# Nanobody edits against an AlpA family transcriptional regulator

The target is an AlpA family transcriptional regulator from unclassified Caudoviricetes, possibly a single domain of it.

Target sequence: MNPAVQFREQYVTSGEIQRRVGISRSALTQAVQAGKFPAPMDLEERLHIWSRAEVEGNIAAWAKARNQNK

Starting nanobody, numbered sequentially along the chain: EVQLVESGGGLVQPGGSLRLSCAASGRTSDIFVVGWFRQAPGQEREFVALIILALGKTDYSDSAKGRFTISRDNAKNTVYLQMNSLKPEDTGVYFCAAIDFDDLDKQYWGQGTQVTVSS

Backbone model:
Amino acid sequence: MNPAVQFREQYVTSGEIQRRVGISRSALTQAVQAGKFPAPMDLEERLHIWSRAEVEGNIAAWAKARNQNK
Amino acid sequence: EVQLVESGGGLVQPGGSLRLSCAASGRTSDIFVVGWFRQAPGQEREFVALIILALGKTDYSDSAKGRFTISRDNAKNTVYLQMNSLKPEDTGVYFCAAIDFDDLDKQYWGQGTQVTVSS
């Protein structure tokens, strides 16, 4: 067991969201600013994180919608 | 580079308390999560508690909830684990560990401090 595994059990980073949905950093930022994706917790302006429980549904829905529009 | 050093371990009777310290040195601005882990002989290392430094947000294992409190001292680059109502099954080597801001797969580990709960 290590701290990264434990952290990822409960939190999601911007990088994970971008990878899972297939979007750019700017697309994620715009969605947050538009209220289409929940706002992150900001860590010292160096890292944005989200509660996994709060956003897992949003990620899955966005990824599904993007795959259907291909 | 970050170095972590644990202290505060010792021998305590069941029902007793100990406070562990994790002192960070070096580029301490490079870490954002600190956690406590423990390992009993012949067992895998297990999660105890973690804190997200910038937020003060904490998480605990089921065995730690209600008995242990992770906290930090902003002025000293030190994270604490207050352990109350200690049980023999809490016996083990306690390690602090941290995650790097720039690479979440880069981790820093202390060398550990022994906690023994025995009558």

All structures and binding outcomes here come from computer prediction, not measurement.

## Step 1: F101I

The binder's F101, in CDR3, lies against target L43, E44, R46 and L47. Judging by the model, F101I is probably a worse binder, and it is dropped. Isoleucine reaches only R46 and L47, and binder A54 loses target E44. The smaller side chain seems to cover this patch less fully.

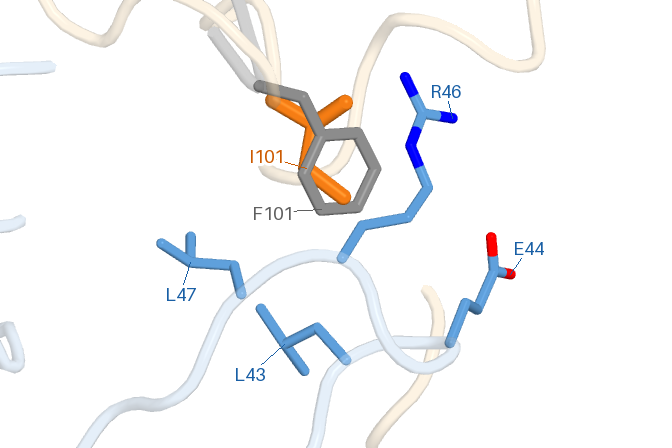
F101I with target L43, E44, R46 and L47, showing the old side chain in gray, the new in orange and target residues in blue. Each close-up shows one of several predicted models, with close polar atoms joined by dashes; the description keeps to bonds found in a majority of the models.

## Step 2: L55I

In CDR2, L55 rests on the target's strand residues M41 and L43. According to the prediction, L55I makes the binder better at holding the target, so it is carried forward. Isoleucine keeps both partners, and binder D59 gains contact with target Y11. Branching nearer the backbone may fit this greasy surface better.

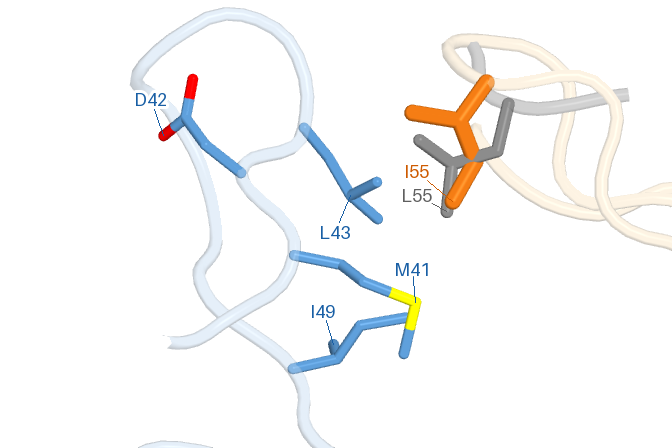
L55I with target M41, D42, L43 and I49.

## Step 3: I99L

CDR3's I99 meets the target helix at P3, A4 and F7. Predicted affinity improves with I99L, which joins L55I in the best design so far. Leucine touches the same residues, and a backbone hydrogen bond appears between binder R45 and target M1. Since the two side chains are isomers, shape is the likely cause.

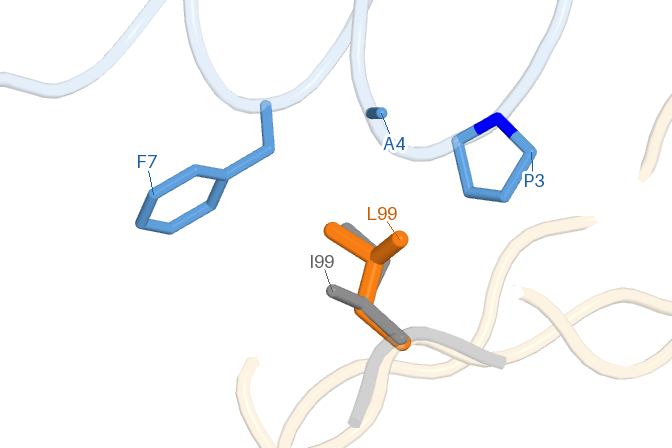
I99L with target P3, A4 and F7.

## Step 4: F32L

F32, in CDR1, touches the target's hydrophobic F7, L43 and L47. The computed verdict on F32L is neutral for binding, and F32 stays. Leucine retains F7 and L47 but misses L43, and the binder loses some contacts elsewhere, including R45's backbone bond. A smaller nonpolar group apparently suffices here.

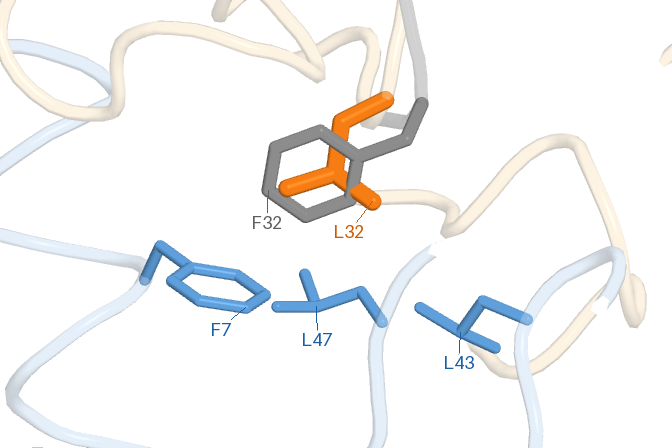
F32L with target F7, L43 and L47.

## Step 5: K57R

K57, in CDR2, lies along target Y11 and M41 and hydrogen bonds to Y11. In the model, K57R is probably a neutral change, and it is not adopted. Arginine reproduces these interactions, presumably because it too has a long stem and a polar tip.

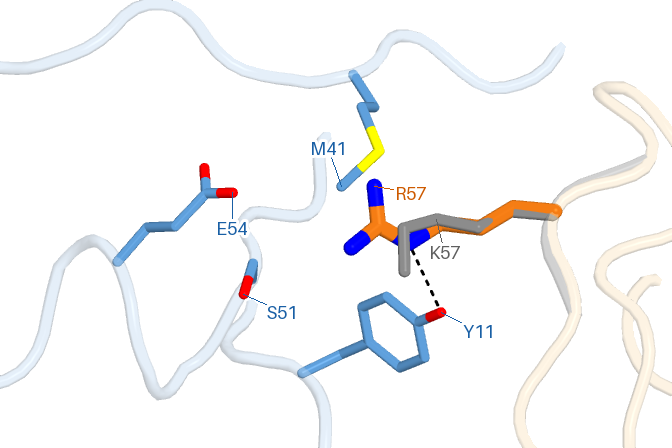
K57R with target Y11, M41, S51 and E54.

## Step 6: D59I

CDR2's D59 touches target Q10 and Y11, with a hydrogen bond to Y11. The prediction has D59I holding the target no better or worse, so aspartate remains. Isoleucine touches only Q10. Binder L104 gains target F7, while R45, I55 and K57 lose contacts. The aspartate's hydrogen bond appears dispensable.

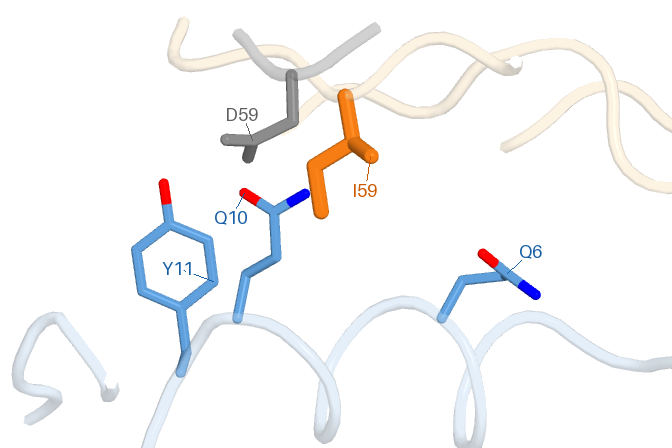
D59I with target Q6, Q10 and Y11.

## Step 7: K57V

This edit shortens binder K57, which spans target Y11 and M41. Modelled affinity is compromised with K57V, and the edit is discarded. Valine only grazes Y11, without a hydrogen bond, and binder I52 loses target F7. Given that arginine is tolerated, the position seems to need reach, a polar tip or both.

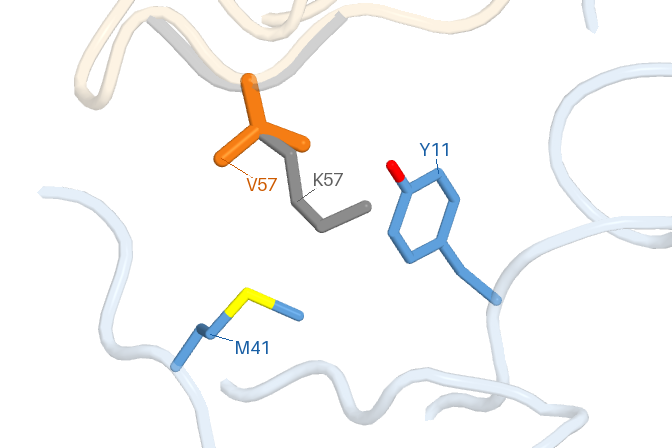
K57V with target Y11 and M41.

## Step 8: V33L

V33, in CDR1, starts out touching target F7 but has no consistent contact in the best design so far. V33L is predicted to stabilize binding and is kept alongside L55I/I99L. Leucine reaches F7, although binder I52 loses that contact. The extra carbon probably closes a gap beside the aromatic ring.

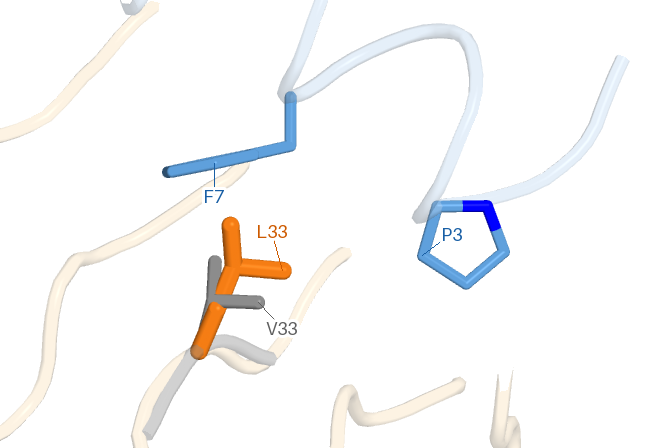
V33L with target P3 and F7.

## Step 9: L33F

The binder's new L33 sits against target F7. By the calculation, L33F is probably a worse binder, so leucine stays. Phenylalanine touches both P3 and F7, but binder K57 loses its hydrogen bond to target Y11, and D59 no longer nestles against that tyrosine. The larger ring may nudge CDR2 out of place.

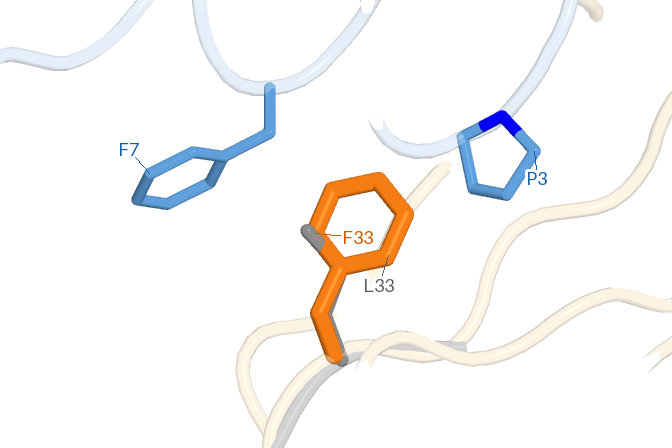
L33F with target P3 and F7.

## Step 10: F101H

Binder F101 still covers target L43, E44, R46 and L47. According to the prediction, F101H makes the binder far worse at holding the target, and it is rejected. Histidine touches only R46, and binder R45's backbone bond disappears. A polar ring likely suits the target's leucines poorly, since even isoleucine keeps L47.

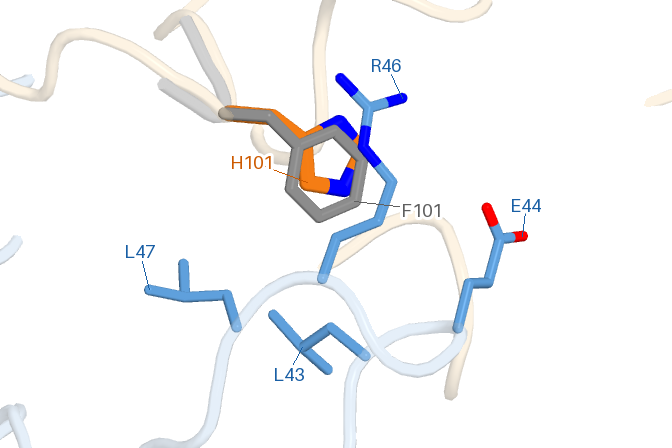
F101H with target L43, E44, R46 and L47.

## Step 11: L104F

L104, in CDR3, now only brushes target A4, F7, R8, T13 and L47. Expected affinity is essentially unaltered by L104F, which is set aside. Phenylalanine settles against F7, R8, T13 and L47, but binder D105 loses its salt bridge to target R8, and binder R45 its backbone bond. Gains and losses may cancel.

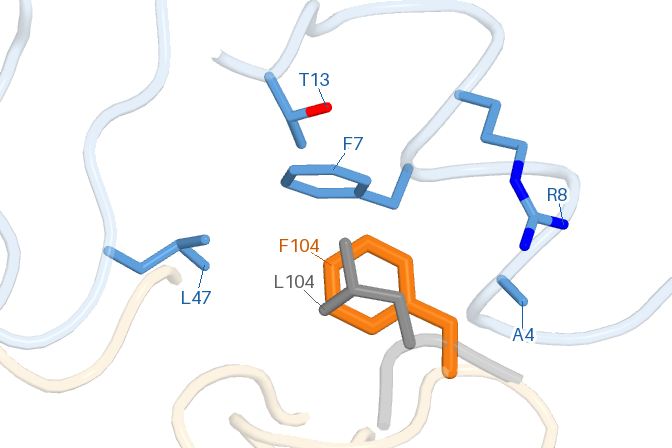
L104F with target A4, F7, R8, T13 and L47.

## Step 12: A97W

A97, at the base of CDR3, touches target P3. The computed verdict on A97W is strongly destabilizing for binding, and alanine is retained. The model cannot place this variant on the target reliably, so its contacts offer no explanation. Plausibly, tryptophan is too bulky for the space beside P3.

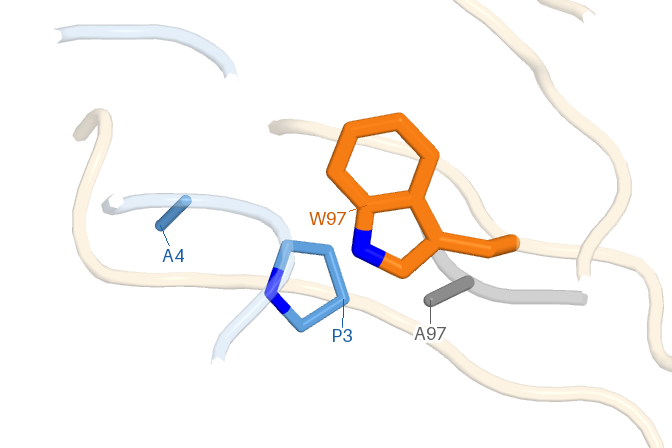
A97W with target P3 and A4.

## Step 13: Q107E

CDR3's Q107 rests against target N2 and P3. The model suggests Q107E is probably a neutral change, and it is not carried forward. Glutamate keeps both contacts and adds a hydrogen bond to the backbone of target A4. The cost of stripping water from a charged group may offset that bond.

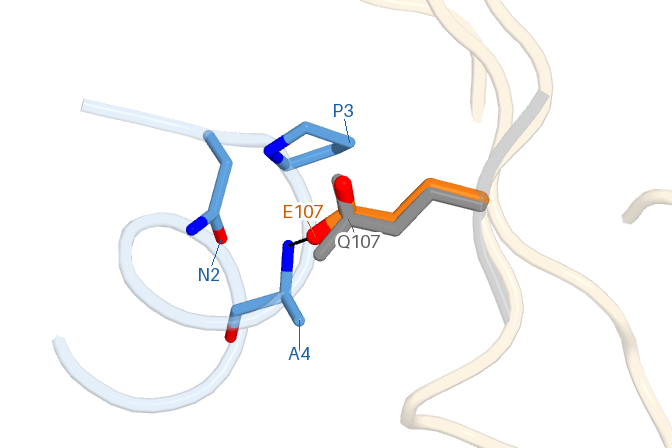
Q107E with target N2, P3 and A4.

## Step 14: F101I

This edit returns on the V33L/L55I/I99L background, where binder F101 contacts target L43, E44, R46 and L47. Here the prediction leaves the binder no better or worse at holding the target, and F101 stays. Isoleucine again reaches only R46 and L47, but binder L104 now engages target L47. That may compensate, suggesting that an edit's cost depends on its surroundings.

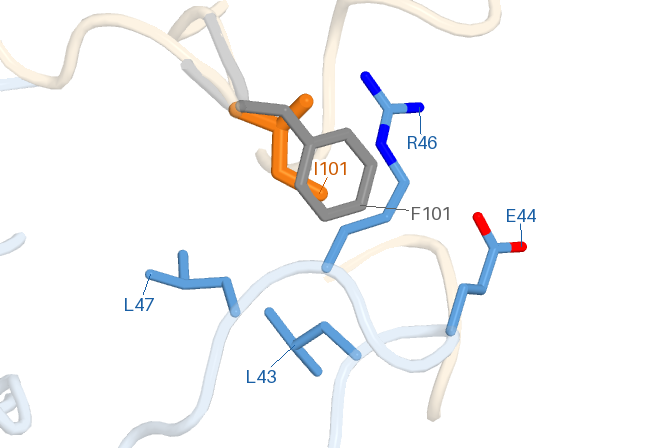
F101I with target L43, E44, R46 and L47.

## Step 15: F32Y

This edit adds a hydroxyl to binder F32, which lies among target F7, L43 and L47. Predicted affinity is severely compromised with F32Y, and it is dropped. Tyrosine touches the same residues, so the contacts do not explain the fall. As leucine is tolerated, the hydroxyl may be crowded or buried without a partner.

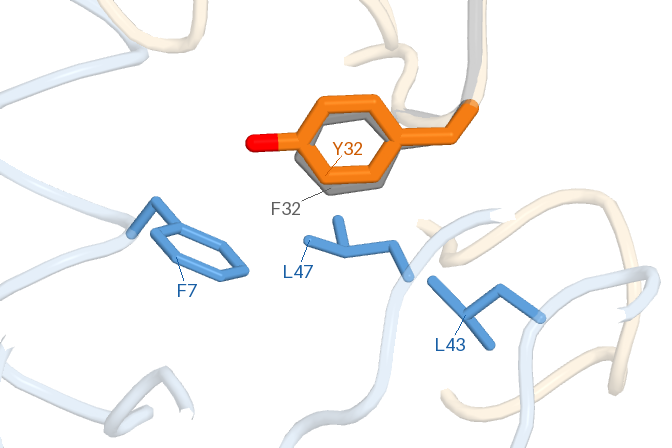
F32Y with target F7, L43 and L47.

## Step 16: A54L

A54, in CDR2, contacts target L43 and E44. A54L is computed to destabilize binding, so alanine remains. Leucine keeps both partners and binder I52 gains target I49, but binder F101 loses target E44. The larger side chain may compete with F101 for room.

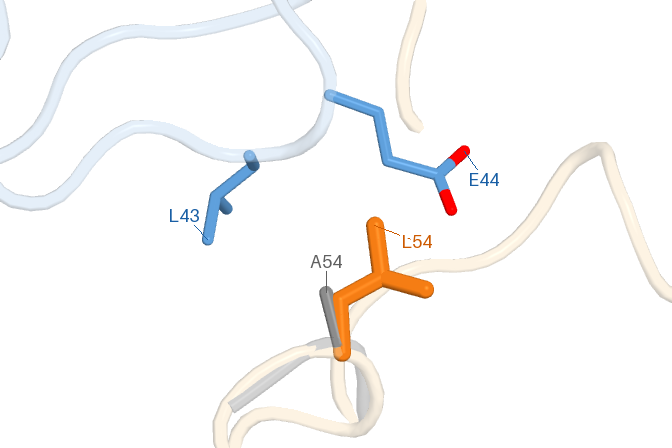
A54L with target L43 and E44.

## Step 17: K57R

With V33L now in place, binder K57 still touches target M41 and hydrogen bonds to Y11. The model again rates K57R as probably neutral, and lysine stays. Arginine preserves the same interactions, so the two long, basic residues look interchangeable here.

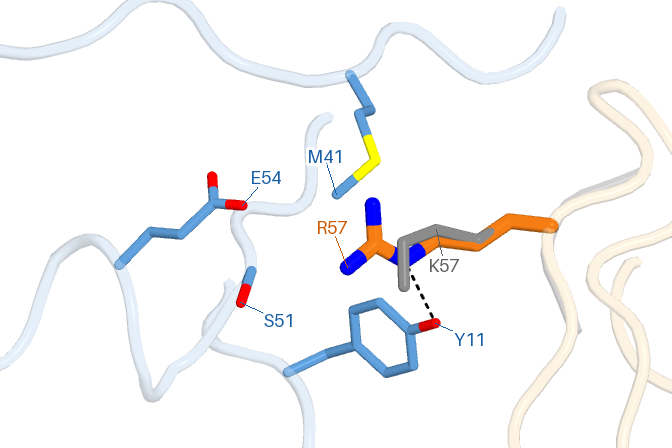
K57R with target Y11, M41, S51 and E54.

## The final design

The best design overall is V33L/L55I/I99L. It is predicted to bind far better than the starting nanobody, and its interface is modelled with confidence.

Final sequence: EVQLVESGGGLVQPGGSLRLSCAASGRTSDIFLVGWFRQAPGQEREFVALIILAIGKTDYSDSAKGRFTISRDNAKNTVYLQMNSLKPEDTGVYFCAALDFDDLDKQYWGQGTQVTVSS

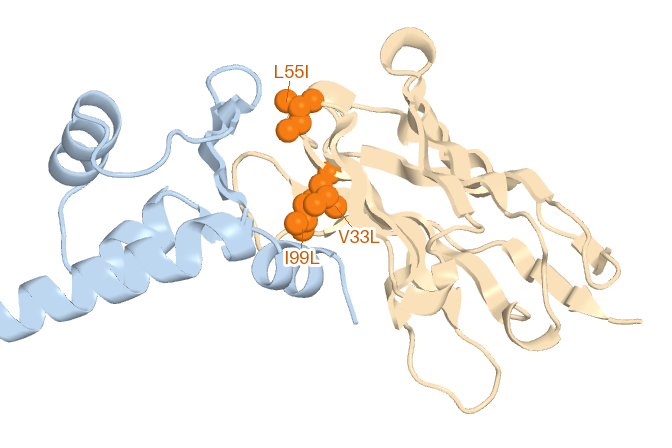
The final complex, with the target pale blue, the binder pale orange and the V33L/L55I/I99L side chains as orange spheres.

## What this target wants from a binder

The predictions favor closely fitted nonpolar side chains over the target's P3, F7, M41, L43 and L47. On the binder, that means leucine at 33 and 99 against target F7, and isoleucine at 55 against target M41 and L43. Phenylalanine suits binder positions 32 and 101, although leucine is tolerated at 32, and isoleucine at 101 in the later background.

Binder position 57 favors lysine or arginine, long enough to hydrogen bond to target Y11. Binder D102 and D105 form salt bridges with target R46 and R8, though neither is edited directly. Framework residues F37 and W109 cover the target's N-terminal end and are likewise untested. Binder positions 59, 104 and 107 each accept the substitution tried without predicted gain.

The predictions argue against polar rings on the hydrophobic patch, such as tyrosine at binder position 32 or histidine at 101, and against shortening 57 to valine. They also disfavor excess bulk: keep alanine at 54 and 97, and stop at leucine at 33.